A methionine sat in the middle of the helical surface that this nanobody (VHH) covered, with a binder leucine and a binder phenylalanine resting against it. It belonged to the target, a bacterial RelE/ParE family toxin from a type II toxin-antitoxin system.

Target sequence: MRVFKYRLFEKWAKKQGIIDDDLKKAVFEIENGLCDANLGGHVYKKRISRSGEGKRGAYRILYFMKQGDTIIFAHGFAKNEKDNISKTELEGFKIMAKAFLNLSPVQMNALIDNNTLIGLAND

Starting nanobody: QLQLVESGGGLVQAGGSLRLSCTASGSTGLMGWFRQGPGKEREFVAYIVLFVGRTYYADSVKGRFTISRDNAKNTLYLQMNSLKSEDTAVYYCAAFGDVDDTGSLVWGKGTRVTVSS

Computed backbone of the complex, before any changes:
């Protein structure tokens, strides 16, 4: 499965001290069917933990997923922020999911080349 | 911090046209327009996914409104043609903003559009 970070998610993750290894653990859990909520329109909510923190102290994030194909980490909530997503906000995320999960190979490569979508580090 | 500034609102006769502008002071991947008519809730008008140019419209405005952007000016436009009295509203620019925002949407101050019969 291909895994990316949306650029604004990467900025958020760096600010929180969340590293790619934390996200790789989240990918493993997602691939084994674990998520906090399926919000519809290929939008999902999940808790992730920074290394050494338990799930109770975890950060909540949104990701876009086409099963067996692509995961895109899209949005992170501030610590202690309510993670209730308004109807308007959810419609925006569903539009983003549809756009990003249906990119042509040429469009995908362009977004990778300009760092709009960022892969996970190998190692 | 992402900031959005709208302009271009005004009074126009039914059947007329206006172009709204929104200038962003920061990075975002999705921008759009919402509107709030008198006594109504805020409603979706149009979105654009900035890096691929893909657009989405509410059914009530399809064929009459066009969303676009100017990369050189970092400016989002809404071209509104064949305006109707039902289009009278405050129009808000919206974006998925910087991670320093609580919540997922950043709003501008709004620009008023009045369509006279």
């Amino acid at each position: 499965m291909r895994v990316f970070k949306y650029r604004l998610f990467e900025k958020w993750a760096k600010k929180q001290g969340i590293i790619d290894d934390d996200l790789k653990k989240a990918v493993f859990e997602i691939e084994n069917g674990l998520c906090d909520a399926n919000l519809g329109g290929h939008v999902y909510k999940k808790r992730i933990s920074r290394s050494g923190e338990g799930k109770r102290g975890a950060y909540r994030i949104l990701y876009f997923m086409k099963q067996g194909d692509t995961i895109i980490f899209a949005h992170g909530f501030a610590k202690n922020e309510k993670d209730n997503i308004s109807k308007t906000e959810l419609e925006g995320f569903k539009i983003m999911a549809k756009a990003f999960l249906n990119l042509s190979p040429v469009q995908m490569n362009a977004l990778i080349d300009n760092n709009t979508l960022i892969g996970l580090a190998n190692d | 911090q992402l900031q959005l500034v709208e302009s271009g609102g005004g009074l126009v006769q039914a059947g007329g046209s206006l172009r709204l502008s929104c200038t962003a002071s920061g990075s975002t991947g999705l921008m759009g327009w919402f509107r709030q008519g008198p006594g109504k809730e805020r409603e979706f008008v149009a979105y654009i996914v900035l890096f691929v140019g893909r657009t989405y419209y509410a059914d009530s405005v399809k064929g009459r409104f066009t969303i676009s952007r100017d990369n050189a000016k970092n400016t989002l436009y809404l071209q509104m043609n064949s305006l109707k009295s039902e289009d009278t509203a405050v129009y808000y620019c919206a974006a998925f903003g910087d991670v320093d925002d609580t919540g997922s949407l950043v709003w501008g101050k709004g620009t008023r559009v009045t369509v006279s019969s």

All structures and binding effects here were predicted by a model, and experiments might show something different. Residues are numbered sequentially along each chain, without an antibody numbering scheme.

The methionine was target M96, and its partners were binder L30 and F96. Around them, binder F44 and Y47 met target I95, binder F34 and W107 met target T88, and binder V49, V52 and Y56 covered target residues from K98 to L111. Each variant made one substitution in the incumbent, the best design up to that point.

The first variant changed L to Q at position 105, where the leucine had only grazed target T88. With glutamine in the binder, predicted affinity rose sharply. Q105 lay against target E89, and binder L30 and V49 gained contacts with target I95 and L103, respectively. An amide probably suited this polar spot better than a hydrocarbon did. This variant became the incumbent.

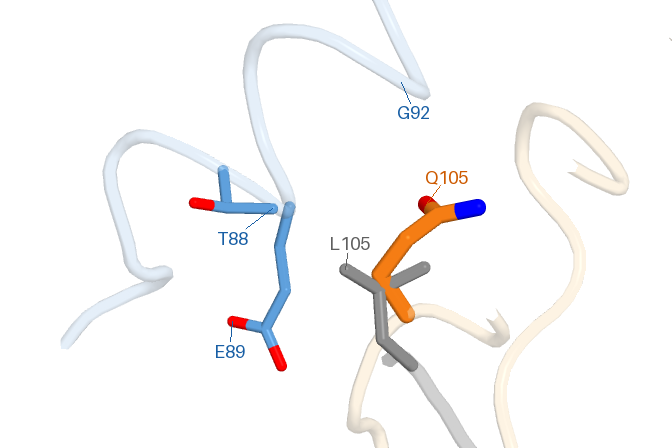
L to Q at position 105, with the old side chain gray, the new one orange, and target T88, E89 and G92 blue. These views use one predicted model apiece and draw its polar contacts as dashes; the description keeps to bonds found in a majority of the models.

Next came V to I at position 52, whose valine rested on target Q107 and L111. The modelled interaction suffered badly, and valine stayed. The variant could not be placed reliably on the target, so no contacts explained the loss, though there may have been no room for an extra carbon.

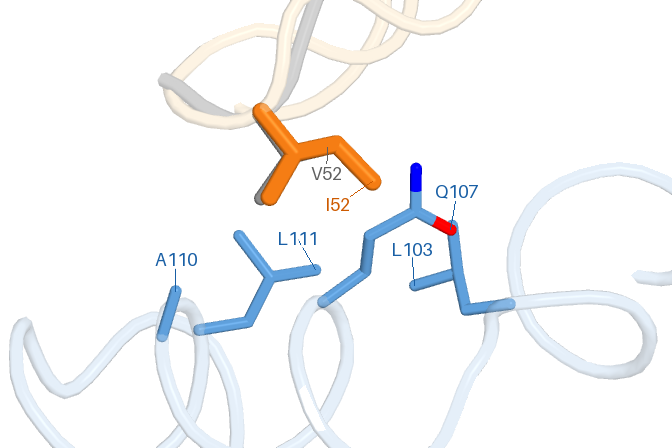
V to I at position 52, laid onto the earlier pose, near target L103, Q107, A110 and L111.

G to P at position 97 replaced a glycine that lightly brushed target M96. The prediction classed this variant as affinity-reducing. The proline met target H75 in a shifted pose, while binder F44 left target I95 and binder E41 lost its salt bridge to target K87. The rigid ring may have cost more by moving the binder than it gained locally, and the incumbent stood.

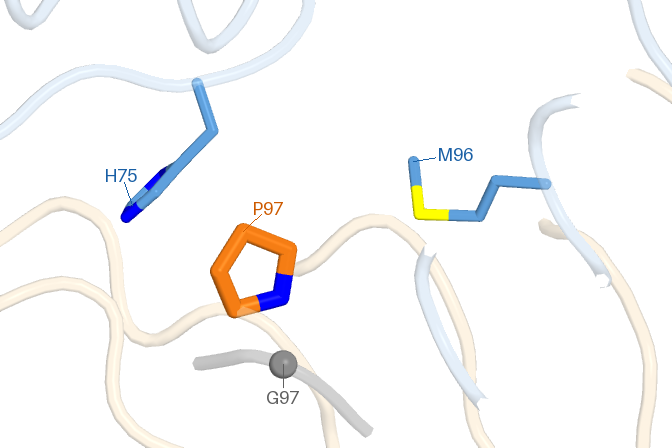
G to P at position 97, with the old binder laid onto the new pose, near target H75 and M96.

R to L at position 54 removed an arginine that hydrogen-bonded to the backbone of target N102 and leaned on N102 and Q107. When leucine went in, computed affinity fell steeply. It made only glancing contact with target A99, L103 and Q107, presumably lacking the necessary reach and hydrogen-bond donors. Arginine was kept.

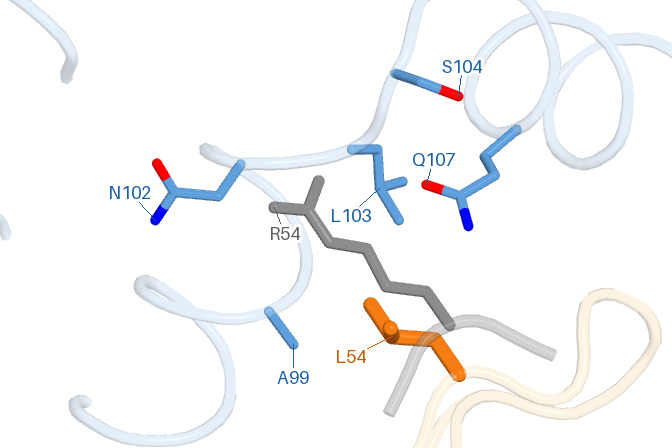
R to L at position 54, beside target A99, N102, L103 and Q107.

Y to D at position 47 exchanged a ring lying on target I95 and A99 for a short acid. The predicted interaction suffered greatly, and no dependable pose emerged. A charge was probably a poor replacement for aromatic cover over this nonpolar patch, and tyrosine remained.

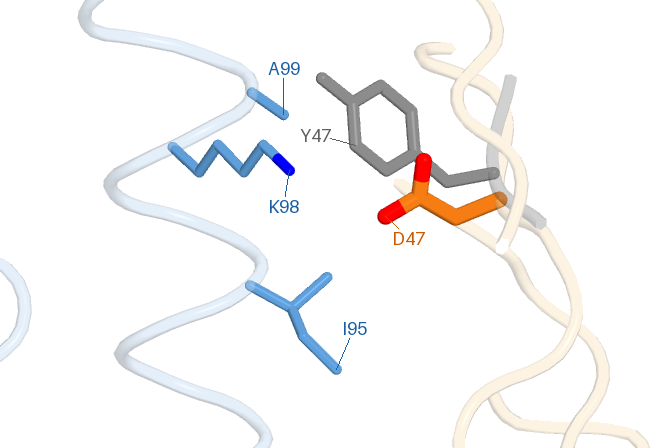
Y to D at position 47, with target I95, K98 and A99.

G to D at position 29 added a side chain where glycine had skimmed target Y6, F100 and T116. This variant was predicted to be affinity-enhancing. The aspartate lay against target Y6, hydrogen-bonded to it, and formed a salt bridge with target R7. The pose also shifted, bringing binder L30 and Y47 onto target G92 and away from A99. A carboxylate able to pair with both polar neighbours likely explained the gain, and D29 joined Q105 in the incumbent.

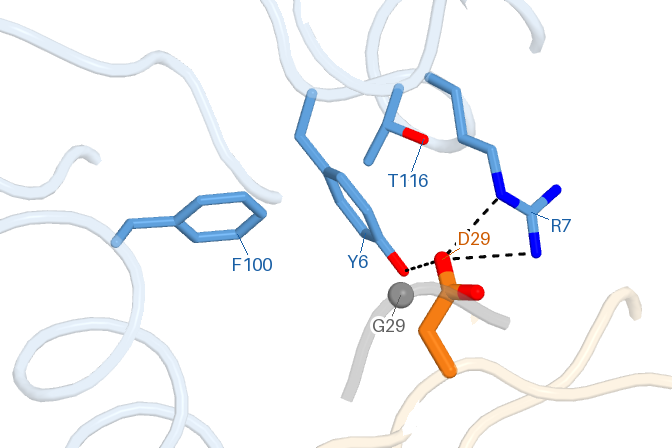
G to D at position 29, among target Y6, R7, F100 and T116.

D to G at position 98 removed a side chain that formed a salt bridge with target K11. With glycine in place, expected affinity fell. The position no longer held any steady contact, and binder D101 slipped off target K15. The charge pair seemed useful in this pose, although added loop flexibility could also have mattered. Aspartate stayed.

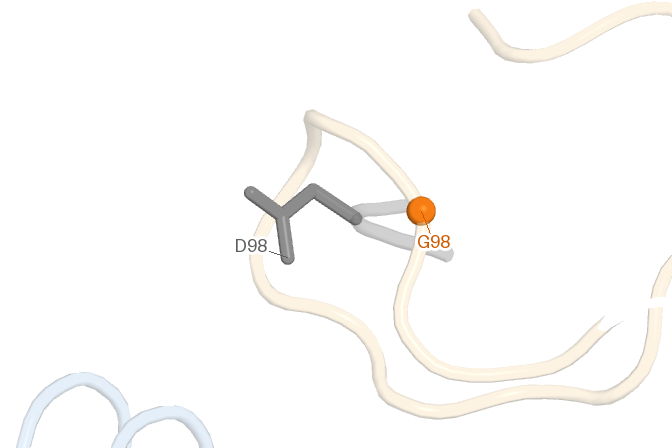
D to G at position 98, with the old binder laid onto the new pose and no target residue close enough to draw.

V to L at position 49 lengthened a side chain that sat on target A99. The modelled interaction was essentially unaffected. Leucine reached target F100 and L103, and the pose shifted so that binder L30 traded target G92 for I95 and A99. Gains and losses apparently cancelled, and the incumbent kept its valine.

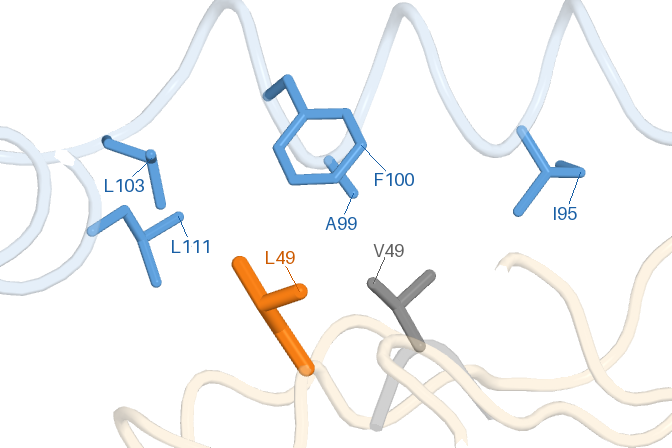
V to L at position 49, near target A99, F100 and L103.

D to Q at position 29 replaced the aspartate that engaged target Y6 and R7. The prediction classed it as strongly affinity-reducing. Glutamine still touched Y6 but made neither the hydrogen bond nor the salt bridge. Binder D98 paired with target R7 instead, evidently without making up the difference. A short acid seemed to fit best, and D29 stayed.

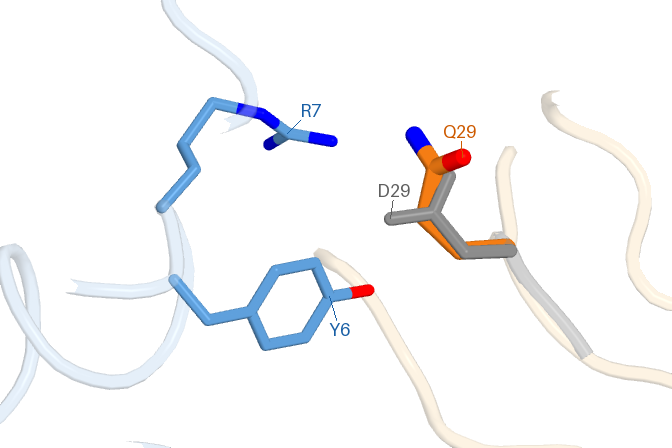
D to Q at position 29, beside target Y6 and R7.

D to W at position 101 put a large ring in place of the salt-bridge partner of target K15. When tryptophan entered the binder, predicted affinity dropped. The ring spread across target K11, W12 and K15, but that broader contact was probably worth less than a complementary charge near these lysines. The incumbent was unchanged.

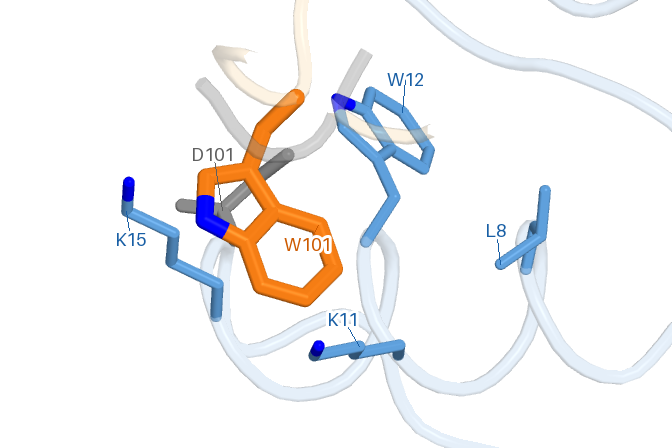
D to W at position 101, with target L8, K11, W12 and K15.

L to D at position 30 altered the leucine nestled against target G92 and M96. The computed interaction suffered severely, with no trustworthy pose. Burying a carboxylate on this nonpolar surface would likely strip it of water without supplying a partner. Leucine was retained.

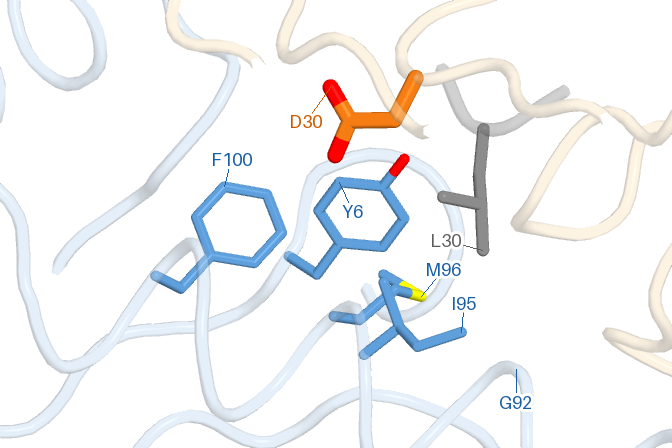
L to D at position 30, facing target G92, I95 and M96.

V to Y at position 49 placed an aromatic ring where valine touched target A99. This variant was predicted to be strongly affinity-reducing, and its placement was uncertain. Since leucine had been tolerated, the space seemed to accept modest aliphatic growth but not a bulky phenol. Valine again remained.

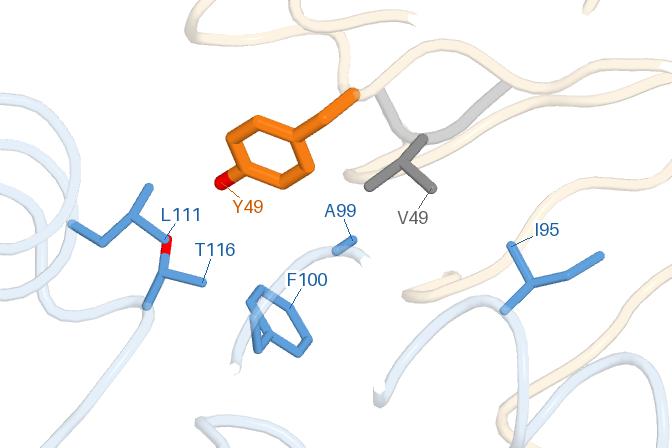
V to Y at position 49, near target I95, A99, F100 and L111.

Q to N at position 105 shortened a glutamine that by now hydrogen-bonded to target T88 and to the backbone of T88 and E89. With asparagine there, modelled affinity fell sharply. The new residue scarcely reached T88, and binder E41 and D98 lost their salt bridges to target K87 and K11. The amide apparently needed glutamine's full length, and Q105 was kept.

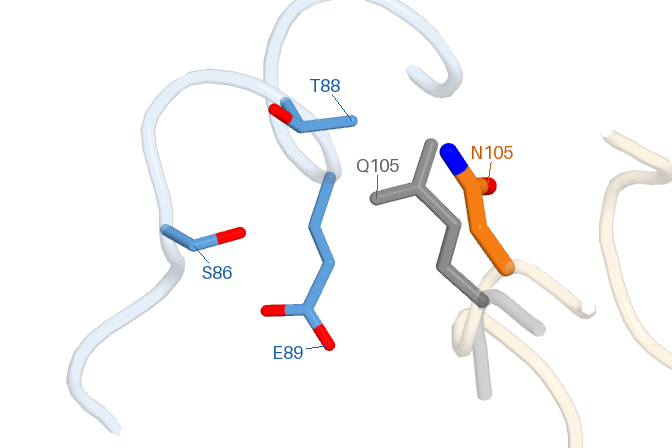
Q to N at position 105, beside target S86, T88 and E89.

G to P at position 97 was then made in the current incumbent, where the glycine had no steady target contact. The predicted interaction benefited. Proline settled against target Y6, L8 and M96, while binder S27 and the backbone of T28 gained hydrogen bonds to target R7. The salt bridges from binder E41 and D98 were lost. Only D29 distinguished this variant from the earlier proline variant, so the aspartate may have set up a pose in which the ring fitted. A substitution's value could thus depend on its background. P97 was carried forward.

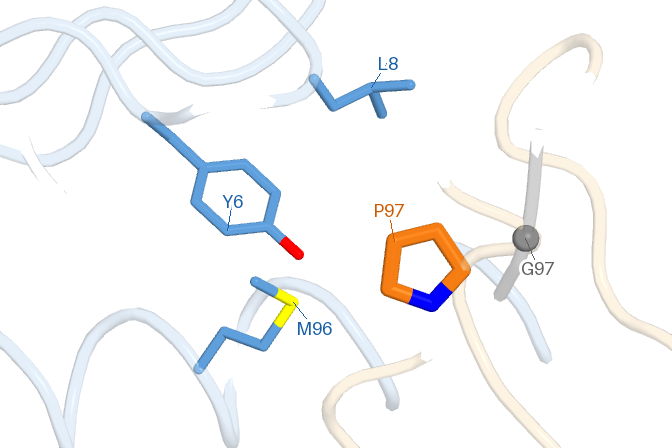
G to P at position 97, with target Y6, L8 and M96.

Y to W at position 47 enlarged the ring resting on target I95. The prediction classed this variant as roughly affinity-neutral. Tryptophan kept the I95 contact, although binder S27, V52 and Y56 each lost an interaction. Either aromatic seemed able to supply the cover that aspartate could not, and the incumbent retained tyrosine.

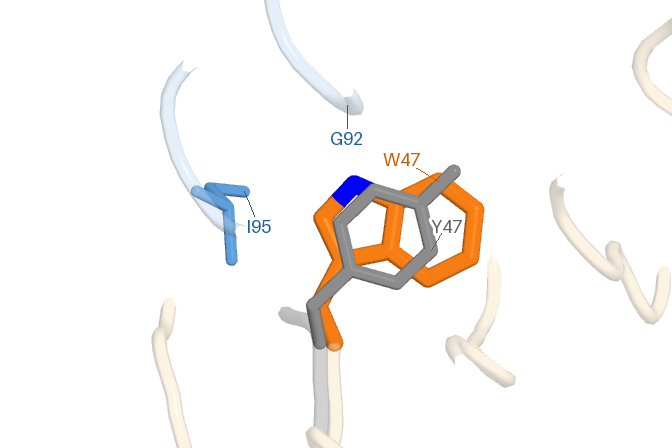
Y to W at position 47, beside target G92 and I95.

D to Y at position 29 replaced the acid bonded to target Y6 and R7 with a neutral ring. Once tyrosine was in the binder, expected affinity declined. It touched target Y6, L8 and M96, but target R7 lost both the salt bridge and its hydrogen bonds with binder S27 and T28. As with glutamine, packing apparently could not replace the polar bonds, and D29 stayed.

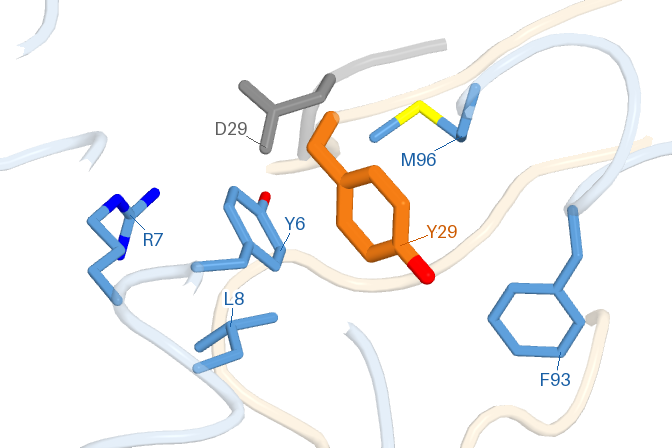
D to Y at position 29, among target Y6, R7, L8 and M96.

S to M at position 27 removed a hydroxyl that hydrogen-bonded to target R7. The modelled interaction suffered heavily. Methionine found no stable partner, and binder T28 and V99 also lost hold of R7. The small serine probably helped organize the loop around that arginine, and it was retained.

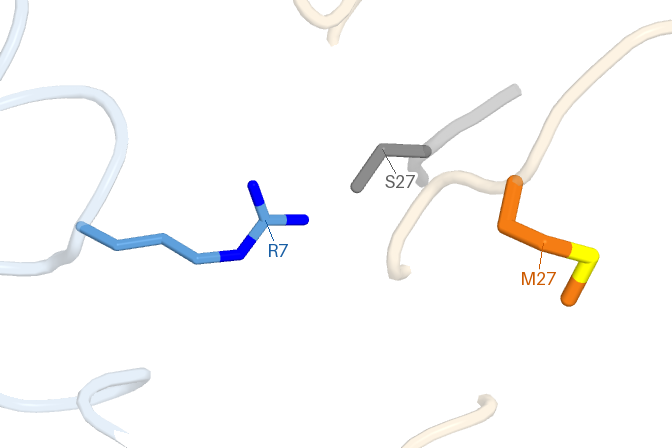
S to M at position 27, near target R7.

The best design overall combined L to Q at position 105, G to D at position 29 and G to P at position 97. It ranked far above the start in predicted binding, and its interface was modelled with confidence.

Final nanobody: QLQLVESGGGLVQAGGSLRLSCTASGSTDLMGWFRQGPGKEREFVAYIVLFVGRTYYADSVKGRFTISRDNAKNTLYLQMNSLKSEDTAVYYCAAFPDVDDTGSQVWGKGTRVTVSS

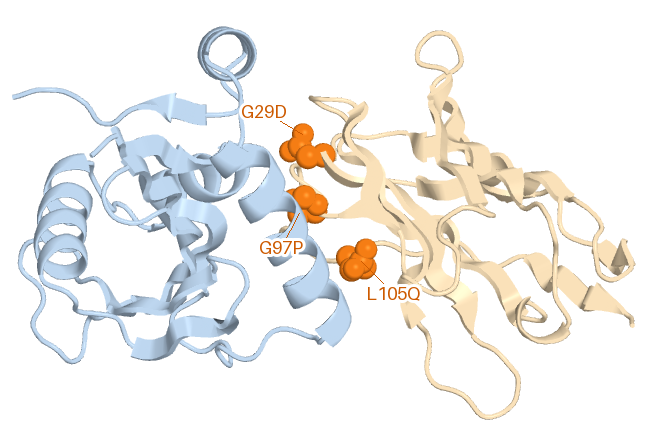
The whole final complex, with the target pale blue, the binder pale orange, and side chains that differ from the start as orange spheres.

The predictions favored a nonpolar core over the target helix bearing G92, I95, M96 and A99. Binder L30, F44, F51 and F96 supplied it, along with an aromatic at position 47 and valine or leucine at 49, while valine at 52 met target Q107. Proline at 97 extended that core toward target Y6 and L8, but helped only with D29 present.

Around the core, they favored closely matched polar groups on the binder: serine at 27 and aspartate at 29 for target R7 and Y6, glutamine at 105 for target T88 and E89, and arginine at 54 to reach the target backbone. Acids at binder 98 and 101 were preferred near target K11 and K15 when tested, although binder D100 held the salt bridge to K11 in the final pose. The changes to avoid, by these predictions, were acids at 30 or 47, a large ring at 49, even slight extra bulk at 52, and any substitution that shortened or removed those polar partners.